Substitutions in a minibinder against the ribonuclease P protein component

The binder covers an exposed beta strand on the ribonuclease P protein component from Fastidiosibacteraceae, together with the end of the neighbouring C-terminal helix. The strand offers backbone hydrogen bonds and several aromatic side chains, while the helix adds a mostly hydrophobic patch.

Target sequence: MLRNTLAKENILRGNEISAAFDHIFHKIYTPHFSFLIAEKSDEIPAVGVIIAKKKVKSAVKRNLCRRLIKESFRRHKHLFVGKAVVAIATKSAKSAQKGELWQSLEQFISASEVL

Starting binder, 85 residues: QRARREARARELARLLERYPEAAEQIIAEEALERGIGPVIVPDPRRYRGNGPAAVQFLLRFNPQIDLALLERIVELLEEVEAERQ

The predicted pose of the binder on its target:
Amino acid sequence: MLRNTLAKENILRGNEISAAFDHIFHKIYTPHFSFLIAEKSDEIPAVGVIIAKKKVKSAVKRNLCRRLIKESFRRHKHLFVGKAVVAIATKSAKSAQKGELWQSLEQFISASEVL
Amino acid sequence: QRARREARARELARLLERYPEAAEQIIAEEALERGIGPVIVPDPRRYRGNGPAAVQFLLRFNPQIDLALLERIVELLEEVEAERQ
Repeated sequence: MLRNTLAKENILRGNEISAAFDHIFHKIYTPHFSFLIAEKSDEIPAVGVIIAKKKVKSAVKRNLCRRLIKESFRRHKHLFVGKAVVAIATKSAKSAQKGELWQSLEQFISASEVL
Repeated sequence: QRARREARARELARLLERYPEAAEQIIAEEALERGIGPVIVPDPRRYRGNGPAAVQFLLRFNPQIDLALLERIVELLEEVEAERQ
């Protein structure tokens, strides 16, 4: 049983994010985030976050988005065994409140449970 | 009507094969605009040359896509096709 923690192995590094783009399985779109789901060669679930400054100018907002994405992933790592998830903020994230950002993440988890 | 839905699904399959990047963008944008979310989109690279299978996946995993939305998606993709010809 995976613990509800995020170790270094559960965080995609820059080169791992690049590699994930070559192995995408599905894409999941929600109002404030999109998610690229890629297969990994090992079973360790891992998440990477991309938030472009041109989309979300506020550093405080970008940090909030990163924290919420990682928290959502941490709670549900069991859904992503063998997967690399790249979460990408959409432009609408810049003006979304914390609750709306979390609802977007709840949509992502619901989609992942059905897949 | 079921016959209309099937006809539109066939046309989407053809357009998805020709314009996979545009189709992905249009499907996601139009569905989200209508409050349909999450939107689960097949990766075009996995369905290369098999538009019918991609549409089956789309409709299976996005059951809220109704005939009106399907028709709108096809209409927008037909506009893309007209612009590129």

The binder lays its own short strand alongside the target's, with V39 and V41 hydrogen bonding to the backbone of target Y29 and K27. On one side, binder E24, A28 and L32 gather around target Y29. On the other, binder P38, I40 and F61 meet the target's C-terminal patch.

All structures and outcomes here are computed predictions, and nothing has been measured at the bench. Each trial alters the best binder so far, the incumbent, and is judged against it.

Trial 1. Given V74L, the model expects improved binding. Position 74 lies in the binder's fourth helix, where neither residue keeps contact with the target. Leucine may suit the helix better than beta-branched valine, but the contacts offer no explanation. V74L is kept.

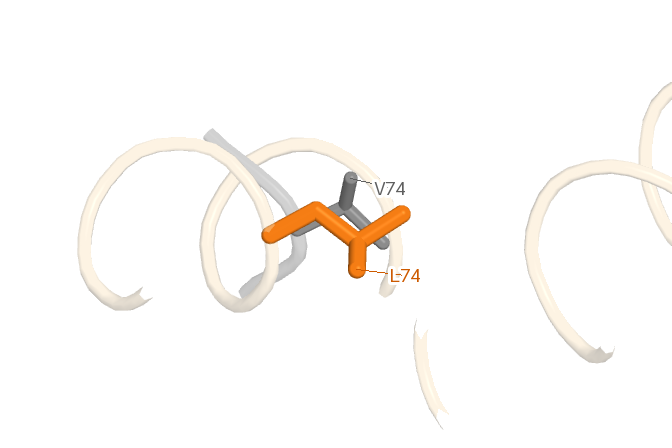
V74L, with no target residue near enough to draw; close-ups show the old side chain in gray, the new one in orange and target residues in blue. Throughout, dashed lines are the polar contacts of just the one model drawn; the text goes by what most predictions agree on, which may be fewer bonds.

Trial 2. For F57L, the predicted outcome is essentially no change in affinity. The phenylalanine, in the third helix, only grazes target H26 and L115, and leucine has no lasting contact. Such a marginal touch appears dispensable. The incumbent stands.

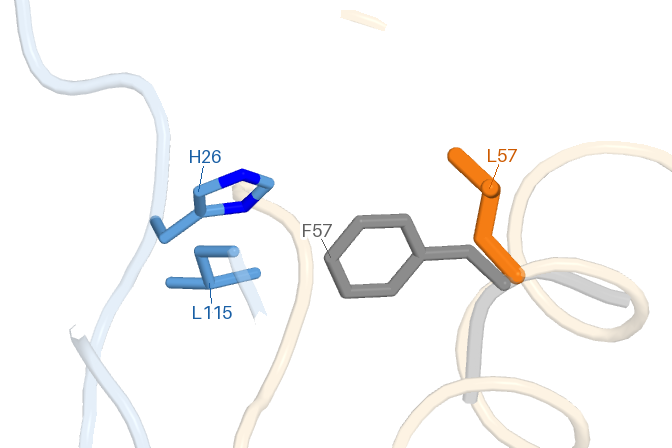
F57L beside target H26 and L115.

Trial 3. When I40F is modeled, the complex is strongly destabilized. The isoleucine projects from the binder's strand onto target A111 and L115, whereas with phenylalanine the binder cannot be placed reliably. The ring is probably too bulky for the space beside the paired strands. I40 stays.

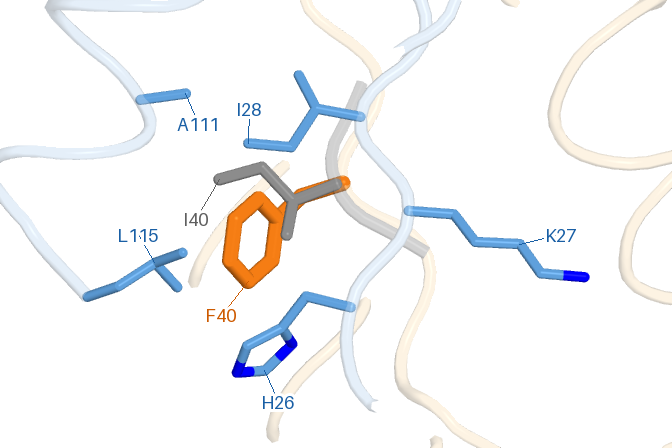
I40F with target H26, K27, I28, A111 and L115.

Trial 4. Given P38G, binding is expected to improve. Proline, on the binder's strand, rests against target Q107 and A111, and glycine trades that packing for a backbone hydrogen bond with target Y29. Binder I40 also gains contact with target H26, and binder F57 with target L115. Glycine has the amide hydrogen that proline lacks, which plausibly lets the strand pairing extend. P38G joins the incumbent.

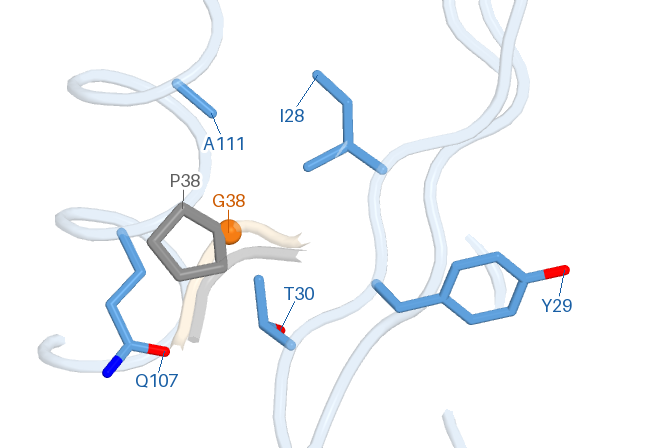
P38G with target I28, Y29, T30, Q107 and A111.

Trial 5. For F61Q, the prediction is a loss of affinity. From the third helix, phenylalanine covers target V114 and L115, while glutamine reaches only L115. A polar amide is presumably a poorer partner for these aliphatic side chains, and F61 is retained.

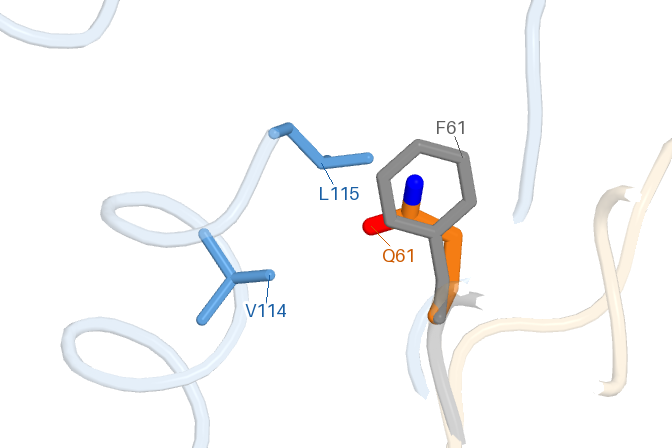
F61Q next to target V114 and L115.

Trial 6. When E33A and E79R are modeled together, the complex is stabilized. These positions, in the second and fourth helices, have no persistent target contact before or after. The pair makes the binder's net charge more positive, but the contacts do not explain the gain, and neither substitution can be credited alone. Both are carried forward.

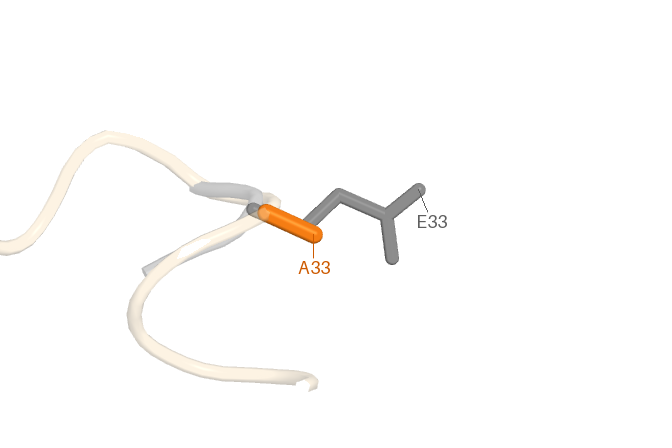
E33A, with no target residue close enough to show.

Trial 7. Given G38L, the model expects greatly diminished binding. Leucine touches target I28, T30, Q107 and A111, and binder I40 picks up target I28. However, glycine's backbone bond to target Y29 disappears, as does the packing of binder L32 on target Y29 and binder F61 on target V114. The added bulk seems to pry the strands out of alignment, so G38 stays.

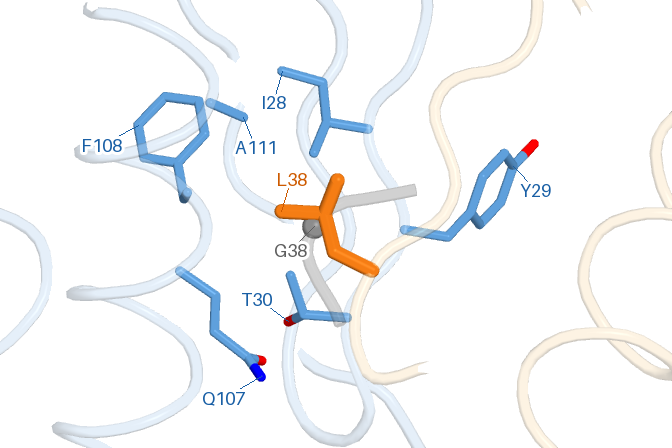
G38L among target I28, Y29, T30, Q107, F108 and A111.

Trial 8. For I36M, predicted affinity is about the same. This loop position just ahead of the binder's strand does not engage the target with either side chain, so the swap probably has little to act on. The incumbent is unchanged.

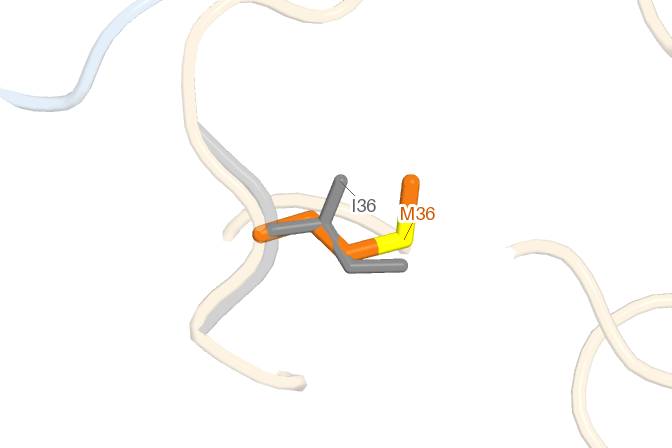
I36M, with no target residue within drawing range.

Trial 9. When F57E is modeled, the complex is largely unaffected. Phenylalanine lies against target H26 in this incumbent, and glutamate only brushes it. Meanwhile binder I40 gains target V114 and binder F61 gains target H26, which may compensate. The substitution is not adopted.

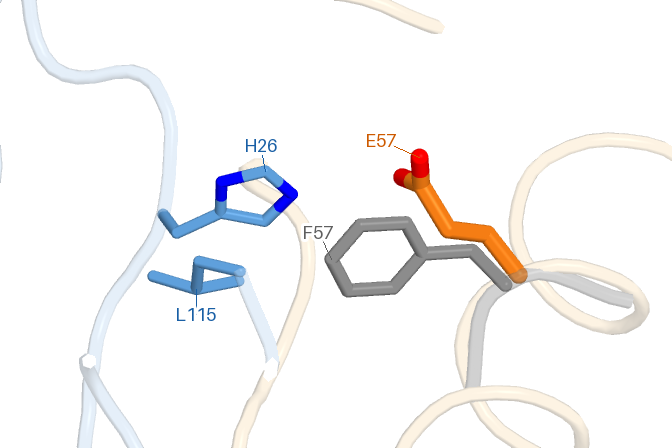
F57E near target H26 and L115.

Trial 10. Given V41N, expected binding falls sharply. Valine pairs its backbone with target K27 and sets its side chain against target Y29, while the asparagine variant has no dependable docked arrangement. Asparagine is polar and a much poorer strand former, so it likely undermines both roles. V41 remains.

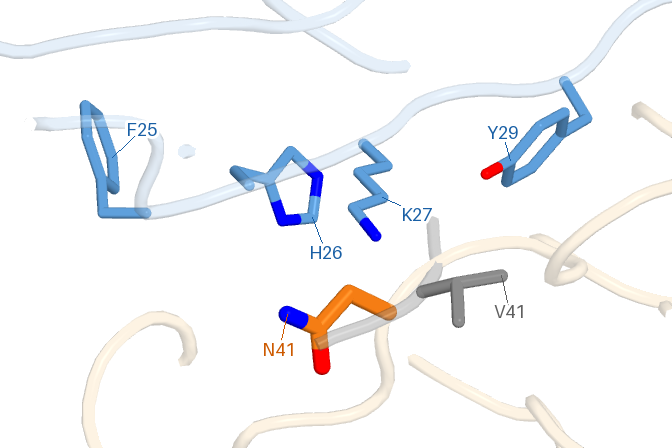
V41N with target F25, H26, K27 and Y29.

Trial 11. For I40L, the predicted outcome is lower affinity. Leucine preserves the contacts with target A111 and L115 but loses the one with H26. Together with I40F, this suggests that being hydrophobic is not enough here, and that isoleucine's beta-branched shape suits both the strand and the cavity. The incumbent keeps I40.

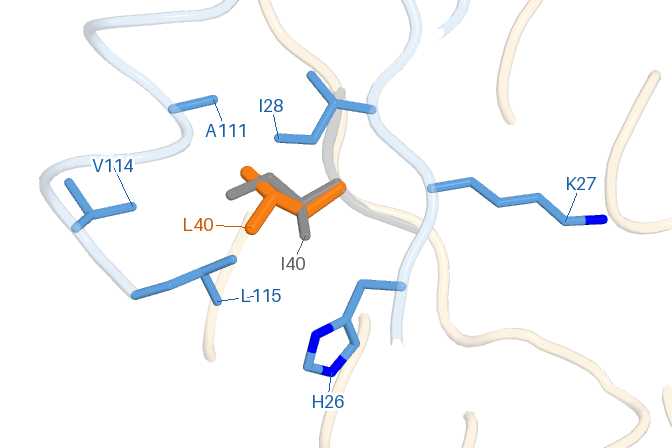
I40L with target H26, K27, I28, A111, V114 and L115.

Trial 12. When D43I is modeled, the complex is severely destabilized. Aspartate, in the loop after the binder's strand, sits against target I24, and with isoleucine the model finds no convincing placement. That one contact hardly explains so large an effect. Aspartate often supports turns that isoleucine accommodates poorly, so loop shape may be the cause. D43 stays.

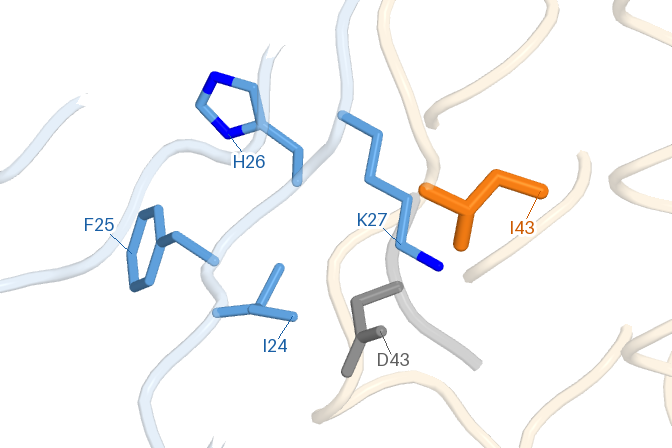
D43I laid onto the earlier design's pose, with target I24, F25, H26 and K27.

Trial 13. Given D66S, the model expects practically unaltered binding. Neither residue holds a target contact from this loop between the third and fourth helices, which fits the neutral result. The incumbent stands.

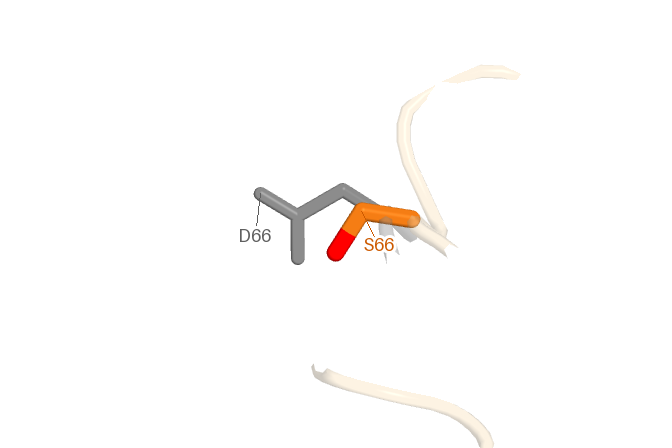
D66S, with no target residue near enough to appear.

Trial 14. For F57M, the prediction is a gain of affinity. Methionine gives up the ring's contact with target H26 and makes no stable one of its own. Elsewhere, binder I40 gains target V114 as binder F61 loses it, binder P42 meets target H26, and binder R46 forms a salt bridge with target E39. Since leucine and glutamate are neutral here, simply removing the ring seems insufficient; methionine may help its neighbours settle. F57M is kept.

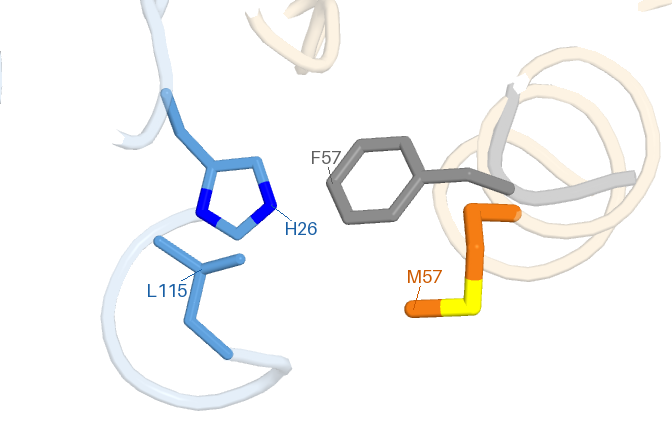
F57M alongside target H26 and L115.

Trial 15. When F61W is modeled, the complex is about as stable as before. Tryptophan contacts target H26 and L115 just as phenylalanine does, while binder I40 gains target I28 and binder P42 loses target H26. The site apparently has room for a larger ring without rewarding it. F61 remains.

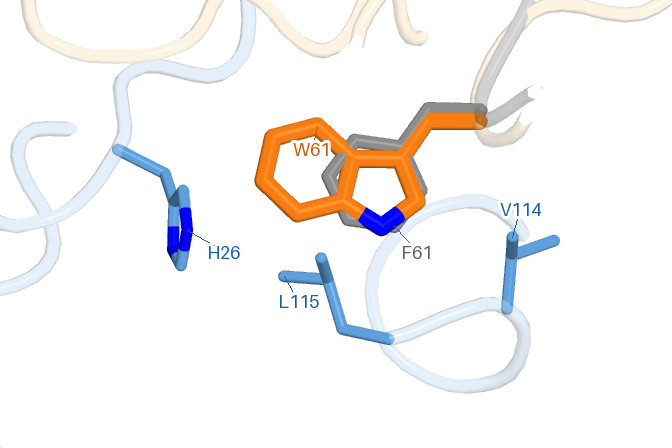
F61W with target H26, V114 and L115.

Trial 16. Given Q56E, expected binding hardly changes. This third-helix position has no sustained target contact in either form, so the new charge probably finds nothing there to attract or repel. Q56 is retained.

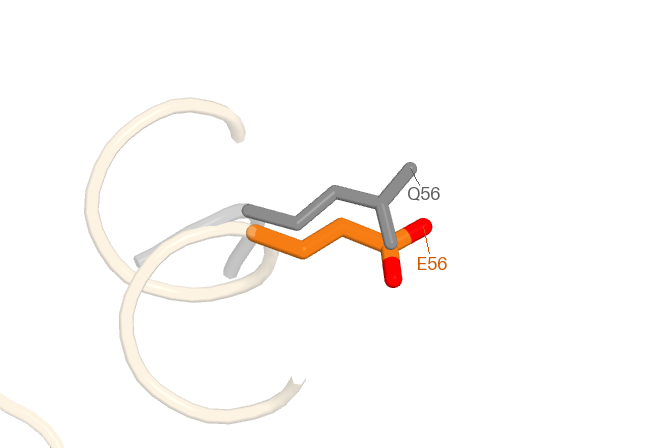
Q56E, with no target residue close enough to draw.

Trial 17. For I40E with F61L, the predicted outcome is a large loss of affinity. In the incumbent, I40 touches target H26, A111, V114 and L115, and F61 shares H26 and L115. The double variant cannot be docked with any certainty. Burying a charge while shrinking the adjacent hydrophobic cover could well disrupt this cluster, though the two effects cannot be separated. Neither is kept.

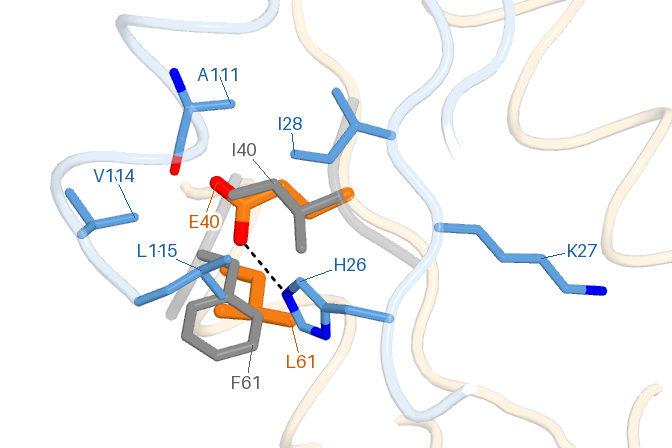
I40E and F61L with target H26, K27, I28, A111, V114 and L115.

Trial 18. When A54F is modeled, the complex is stabilized. Neither side chain at this third-helix position keeps contact with the target. Binder P42 also loses target H26, and the salt bridge from binder R46 to target E39 disappears, so the contacts do not account for the gain. Better packing within the binder is one possibility. A54F is carried forward.

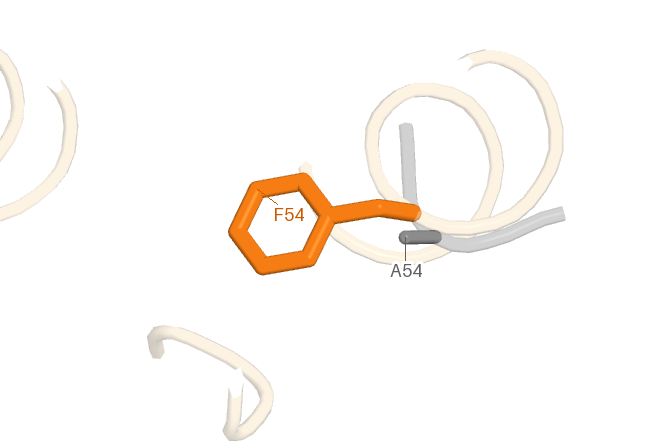
A54F, with no target residue near enough to show.

The best design overall comes from trial 18 and carries E33A, P38G, A54F, F57M, V74L and E79R. It is predicted to bind far better than the start, and its interface is modeled with confidence.

Final sequence: QRARREARARELARLLERYPEAAEQIIAEEALARGIGGVIVPDPRRYRGNGPAFVQMLLRFNPQIDLALLERILELLERVEAERQ

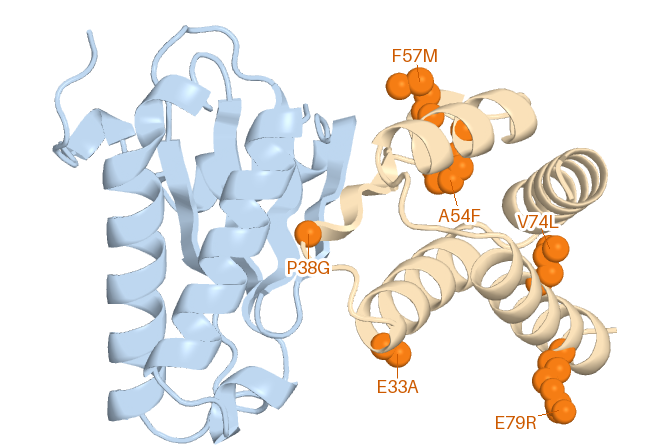
The whole final complex, with the target in pale blue, the binder in pale orange and side chains that differ from the start as orange spheres.

What the predictions favor against this target is, first, a well-paired strand. Binder G38 and V39 bond to the backbone of target Y29, V41 to target K27, and D43, just past the strand, to target F25. Glycine is preferred at binder position 38 over proline or leucine, despite their side-chain packing. Beta-branched hydrophobic residues suit positions 40 and 41, and aspartate suits 43.

Second, they favor hydrophobic cover beside that strand. Binder I40 fills the space among target H26, A111, V114 and L115, backed by an aromatic residue at binder position 61. On the other side, binder E24, A28 and L32 enclose target Y29, with E24 also forming a salt bridge to target K27, although no trial tests those three. Methionine at 57 and phenylalanine at 54 appear to help indirectly. The changes to avoid, by these predictions, are bulk at 38, a different shape or probably a charge at 40, a polar amide at 41 or 61, and isoleucine at 43.